User: How does a nanobody grip a mostly helical surface where a hydrophobic patch lies among acidic side chains and an arginine? The target is the ATP-dependent Clp protease adaptor protein from Planctomycetota.

Target sequence: MPSIGVSVTPELETDTETRLAPLFHVVLVDDQEHTYEYVVEMVSKVFRKSSEVSFRHAVEVDGTGRTILQTCALEVAELKRDQVKSYGGDWRLGSVTSMHAELERAE

Starting nanobody: QVQLVESGGGSVQAGGSLRLSCAASGVLSGLLMLGWFRQAPGKQREFVAAIIIHRNETYYADSVKGRFTITRDNAKNTMYLQMDSLKPEDTAVYYCNALIAVPGRPAIDYWGQGTQVTVSS

Structure prediction before any mutation:
Amino acid sequence: MPSIGVSVTPELETDTETRLAPLFHVVLVDDQEHTYEYVVEMVSKVFRKSSEVSFRHAVEVDGTGRTILQTCALEVAELKRDQVKSYGGDWRLGSVTSMHAELERAE
Amino acid sequence: QVQLVESGGGSVQAGGSLRLSCAASGVLSGLLMLGWFRQAPGKQREFVAAIIIHRNETYYADSVKGRFTITRDNAKNTMYLQMDSLKPEDTAVYYCNALIAVPGRPAIDYWGQGTQVTVSS
């Protein structure tokens, strides 16, 4: 599992409590238009993960319907979601659409 | 929890064969994958072969396709890796891996202790 030690750039706080900025999960959502090879390639390139880790993400999304690819600050999470949505189709299946990713607030 | 115990490693000359076993025990509800990974000295651990449980399908790294066969004995919760036509580059510690789904959380990896495979020229 990659370590997610993200702290958002320091901001001015209006109260005395020290809080970490909220983190968001970048969640890949399963579909029937992309192969395992596509998921491994895309996850490796977009999230800079090894093929080993990317394969396990592919298995997880296939088996459960979803996988958390990264947990990070909102701005980075939005960038990563957009990169997934713009990666392109899967030529192995003749698919022209990218996979879908969603953000959810980490607890 | 899940425990994985590998066996069957050893030394063999190039062109030879070995059969690895992985006995799985513990709570296996939510099992997504049983697989084999390997790590040679100074290299990253790499994927070798896996069984995708709900699809009952097998996947292989390109470097082992046609030479390695992964199978499962469901009655014994034991997975096997038949390794034929072994090459010196197959020399590595081989690890059994299980990926377990956890509702509402990321899946958890479990790993065995590893078994050494050495292929000499």

Reply: It has to cover the patch while accommodating the charges around it. Every structure here is computed, and every verdict on binding is a prediction from a modelled interface, not a measurement. Numbering is sequential along each chain, with no antibody scheme.

At the start, binder M33, F47, A50, I52, Y59 and L99 gather over the patch formed by target F55 and V59. Beside it, binder R55 forms a salt bridge with target D62, and binder D109 with target R56. Each trial makes a swap in the template, meaning the best design so far.

User: What does I52M do in CDR2?

Reply: Predicted binding is reduced. Methionine lies against target F55 and V59, just as isoleucine does, but binder R45 now sits near the like-charged target R56. Binder L32, M33 and F47 also lose their packing with target T64, R56 and F55, respectively. The stiffer, branched isoleucine may seat the surrounding interface better.

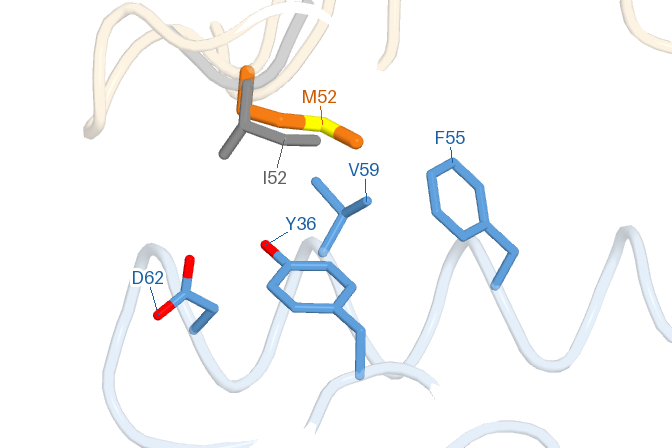
Binder swap I52M near target Y36, F55, V59 and D62, with the old side chain gray, the new one orange and target residues blue. Here and below, any dashes link polar atoms that lie close in one sampled model; the description keeps to bonds found in a majority of the models.

User: And H54N, in the same loop?

Reply: It comes out about level in the prediction, so the template stays. Asparagine keeps the hydrogen bond to target D62 but gives up histidine's packing against D62 and G63, while binder R55 gains contact with target Y36. The ring seems dispensable when the hydrogen bond survives.

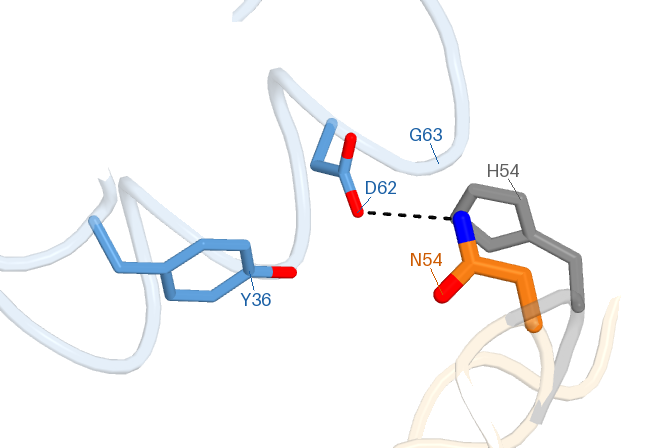
Binder swap H54N beside target Y36, D62 and G63.

User: How does I52R fare?

Reply: The modelled interaction gets much weaker. Arginine still touches target V59 and adds a salt bridge to D62, but it leaves target F55. The new charge pair apparently cannot replace a hydrocarbon side chain fitted against that aromatic ring.

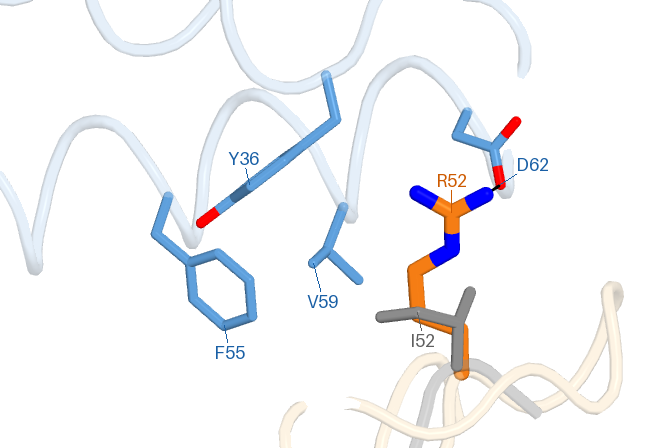
Binder swap I52R with target Y36, F55, V59 and D62.

User: What about P106L in CDR3?

Reply: It comes out behind in the prediction. Proline and leucine both rest against target I68, so that contact does not explain the result. Proline restricts the backbone, and leucine may support this loop's shape less well.

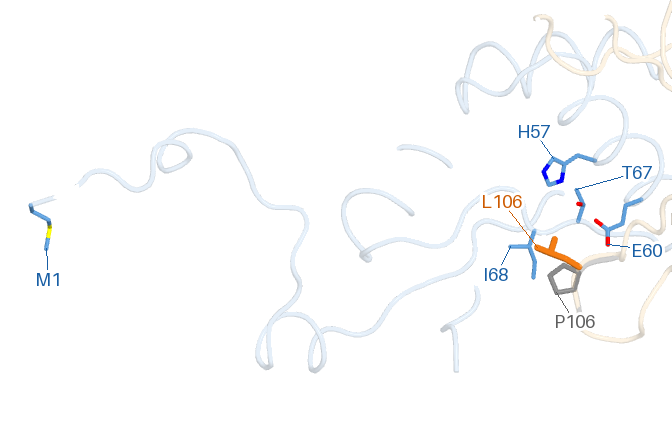
Binder swap P106L among target H57, E60, T67 and I68.

User: What happens with D109R?

Reply: Predicted binding is sharply reduced. The CDR3 aspartate's salt bridge to target R56 gives way to a positive charge right beside that arginine, and the nanobody shifts on the target. Repulsion between like charges is the likely cause.

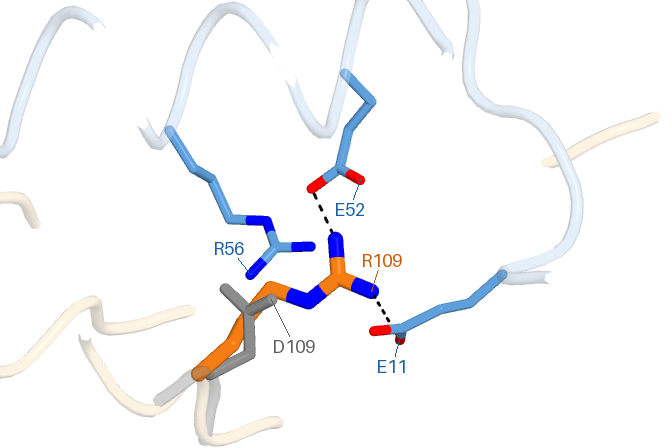
Binder swap D109R near target E11, E52 and R56, with the old binder laid onto the new pose.

User: And N97E, at the base of CDR3?

Reply: Predicted binding is essentially unchanged, and the swap is not kept. Asparagine only grazes target R56, whereas glutamate packs against it and forms a salt bridge. The cost of pulling water off the charges may cancel that gain. Binder M33 loses contact with target R56, and binder F47 and A50 with target F55, but the same losses accompany the neutral H54N, so they seem to matter little by themselves.

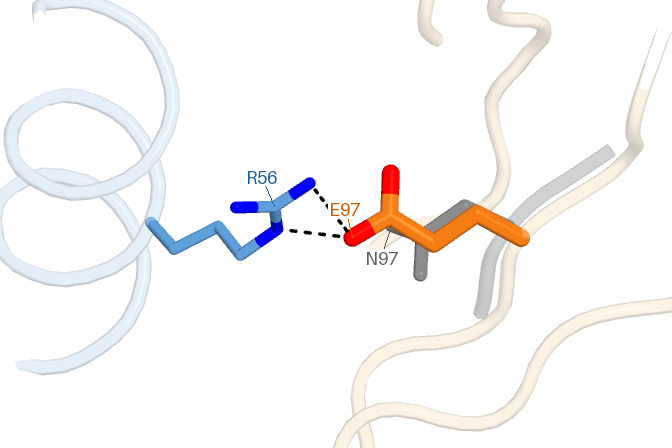
Binder swap N97E next to target R56.

User: What does A101D do?

Reply: The modelled interaction gets stronger, and A101D joins the template. In CDR3, alanine hardly reaches target T64, while the longer aspartate settles against it. Binder I52 also picks up target Y36. A polar side chain plausibly suits the threonine, though no hydrogen bond between them appears.

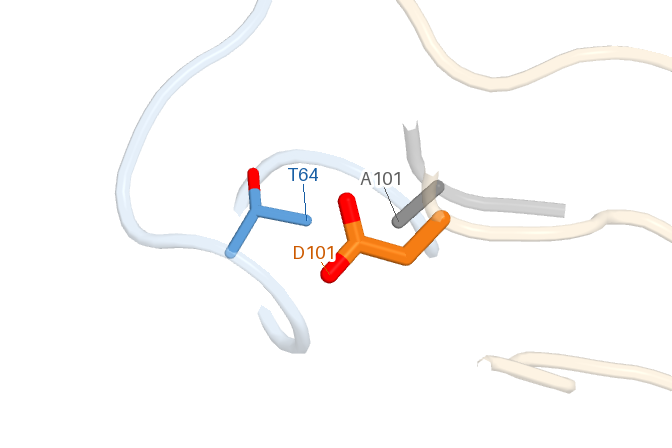
Binder swap A101D next to target T64.

User: With D101 in place, how does A50S do?

Reply: It falls far behind in the prediction. This CDR2 alanine sits against target F55, which serine only brushes. Binder F47 also leaves that ring, and binder R45 loses its packing and salt bridge with target E52. A hydroxyl is probably costly to bury against so nonpolar a surface.

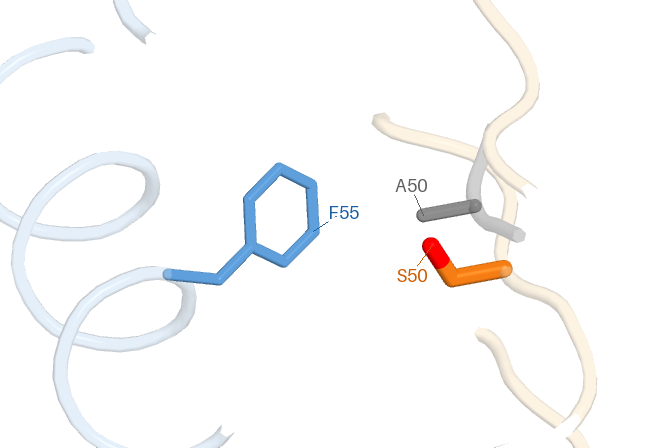
Binder swap A50S beside target F55.

User: Turning to CDR1, what about L32Q?

Reply: Predicted binding is greatly reduced. In the template, leucine covers target G63 and T64; glutamine meets V59 instead. Binder H54, Y59 and D101 lose their packing with target D62, F55 and T64, respectively. Gains elsewhere, including a salt bridge from binder K65 to target E37, evidently do not compensate.

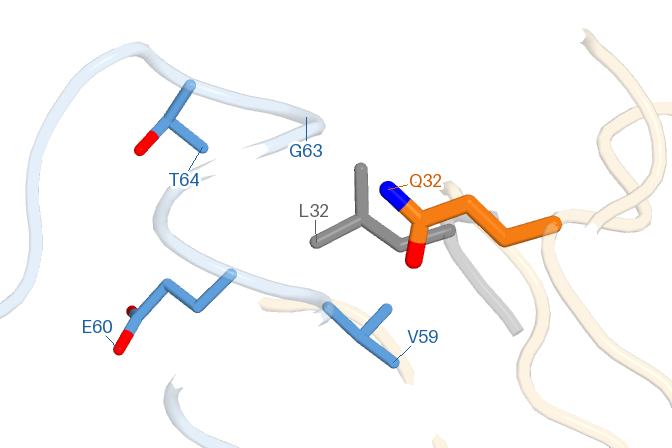
Binder swap L32Q with target V59, E60, G63 and T64.

User: And L32F?

Reply: Here too the modelled interaction gets much weaker. Phenylalanine keeps leucine's contacts with target G63 and T64, while binder D101 loses target T64 and binder Q44 gains target S50. These changes hardly explain so large a drop, though the broad ring may fit the space poorly.

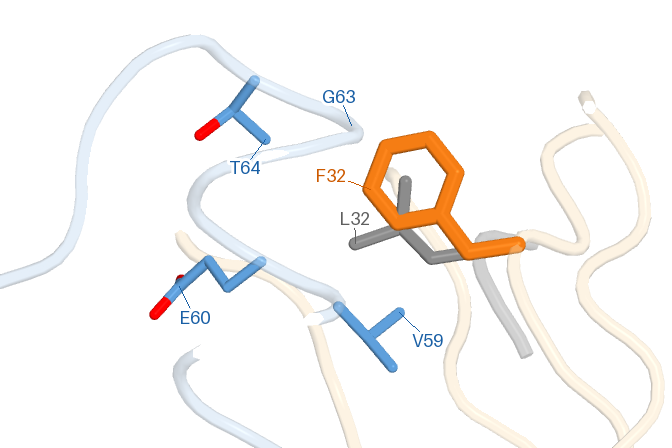
Binder swap L32F near target V59, E60, G63 and T64.

User: What does L32E give?

Reply: It comes out far behind in the prediction. Glutamate abandons target G63 and T64 and only skims V59, which also loses its contacts with binder M33 and L99. Polar links form elsewhere, including a hydrogen bond from binder N97 to target R56, but a charge here seems to disturb coverage of the hydrophobic patch.

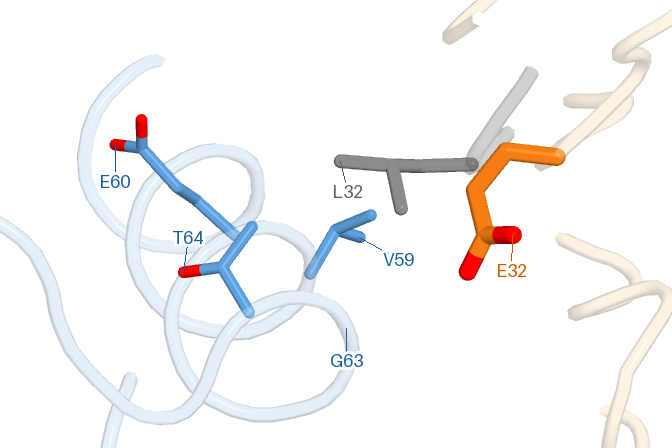
Binder swap L32E beside target V59, E60, G63 and T64.

User: How about L32V?

Reply: Predicted binding is heavily reduced. No reliable bound arrangement emerges, so there are no new contacts to interpret. Valine is hydrophobic but shorter than leucine and might fail to reach target G63 and T64, although that is conjecture.

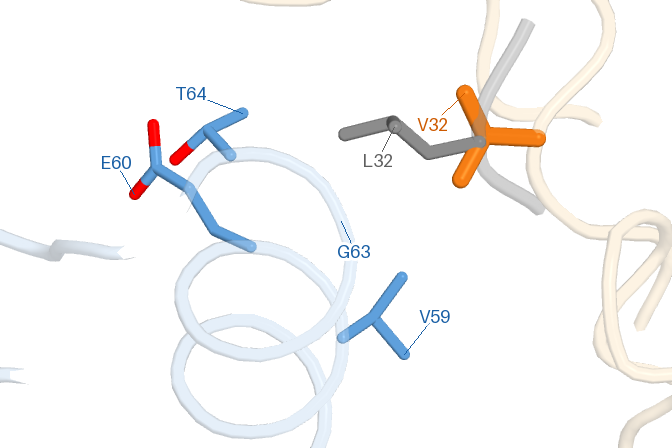
Binder swap L32V shown with target V59, E60, G63 and T64.

User: And L32H?

Reply: The modelled interaction gets far weaker, so the template keeps leucine. Histidine makes only glancing contact with target V59 and G63. Binder M33 leaves target V59, binder I52 leaves target F55, and binder H54 loses its hydrogen bond to target D62. Together, the swaps at this position suggest that leucine's length, shape and nonpolar character all matter.

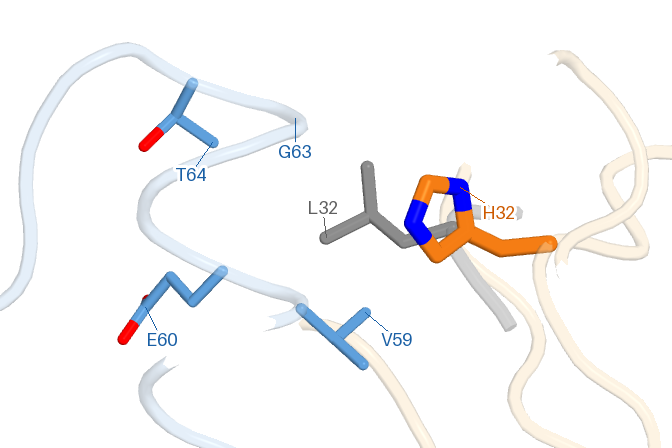
Binder swap L32H among target V59, E60, G63 and T64.

User: What happens with Y59H in CDR2?

Reply: It comes out ahead in the prediction and is carried forward with A101D. Histidine lies against target Y36 and F55 as tyrosine does, while the binder's framework gains contacts, Q44 with target S50 and F47 with target S51. The smaller ring may let the framework settle closer.

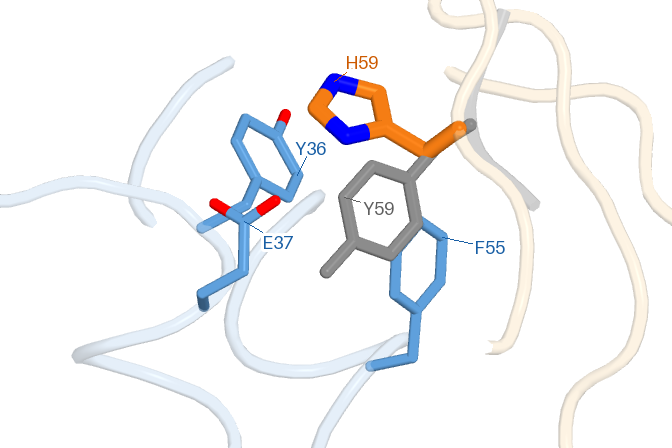
Binder swap Y59H near target Y36, E37 and F55.

User: On that template, what does P106K do?

Reply: Predicted binding is about the same, and proline stays. By now proline only brushes target E60 and I68, and lysine just grazes E60, without a salt bridge. Binder I52 loses contact with target V59. Since lysine is tolerated, proline's rigidity alone is unlikely to explain the earlier leucine result.

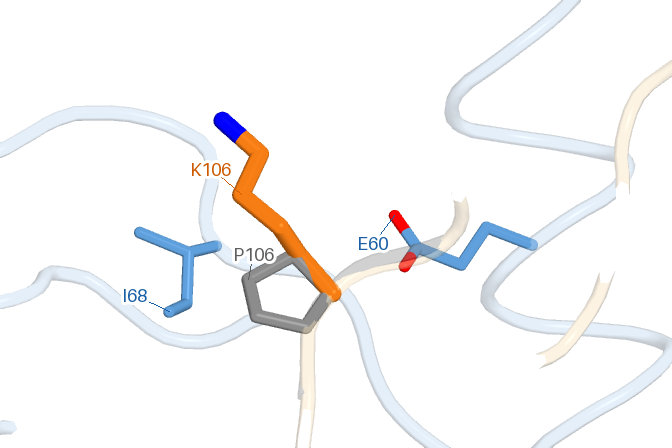
Binder swap P106K beside target E60 and I68.

User: How does I52K fare?

Reply: It lands far behind in the prediction. Isoleucine spans target Y36, F55 and V59, whereas the lysine variant cannot be placed on the target with confidence. Given the methionine and arginine trials, this spot appears to disfavor long, flexible side chains, especially positively charged ones.

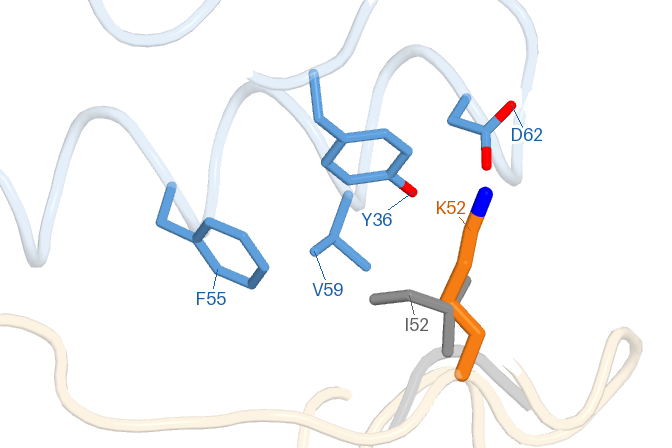
Binder swap I52K laid onto the earlier design's pose, with target Y36, F55, V59 and D62.

User: And D109S?

Reply: Predicted binding is improved, and the swap enters the template. Aspartate's packing and salt bridge with target R56 are replaced by a hydrogen bond from serine. The contacts alone do not show why that helps. A small neutral group may engage the arginine while shedding water more cheaply than a carboxylate, and without the repulsion inferred for D109R.

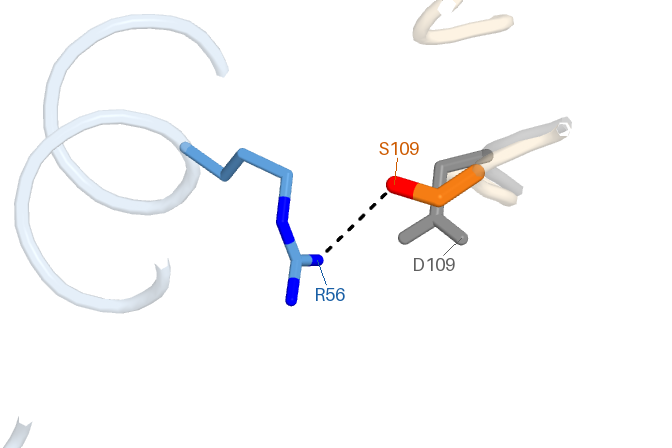
Binder swap D109S next to target R56.

User: Which design is best overall?

Reply: The one carrying Y59H, A101D and D109S. It comes out far ahead of the starting nanobody in the prediction, and its interface is modelled with confidence.

Its sequence is: QVQLVESGGGSVQAGGSLRLSCAASGVLSGLLMLGWFRQAPGKQREFVAAIIIHRNETHYADSVKGRFTITRDNAKNTMYLQMDSLKPEDTAVYYCNALIDVPGRPAISYWGQGTQVTVSS

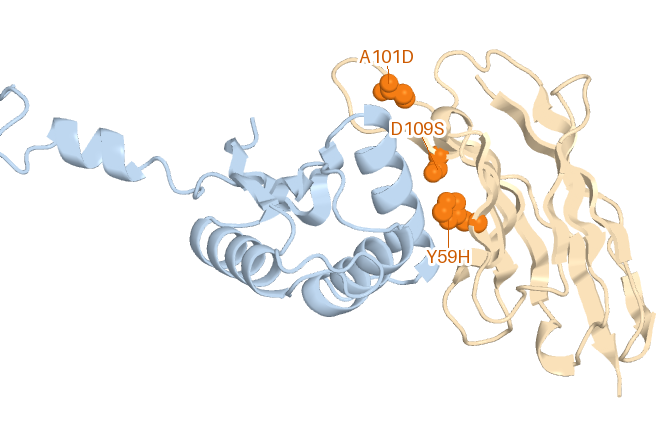
The whole final complex, with the target pale blue, the binder pale orange and binder H59, D101 and S109 as orange spheres.

User: So what does this target want from a binder?

Reply: The predictions favor a closely fitted, largely nonpolar center. Binder M33, F47, A50, I52 and L99 cover target F55 and V59, with alanine preferred to serine at binder position 50 and branched isoleucine preferred at 52. Histidine is favored over tyrosine at binder position 59, against target Y36 and F55. At binder position 32, over target G63, leucine outperforms every alternative tried.

Around that center, the favored design makes polar contacts. Binder R45 pairs with target E52, binder H54 and R55 engage target D62, and backbone hydrogen bonds link binder F47 to target S51 and binder A107 to target E60. Short polar side chains do well in CDR3, with binder D101 against target T64 and binder S109 bonding to target R56.

The predictions argue against long or charged side chains at binder position 52, a hydroxyl at 50, a change of shape or polarity at 32, and a positive charge facing target R56. They give no reason to chase extra salt bridges, especially at the expense of hydrophobic packing.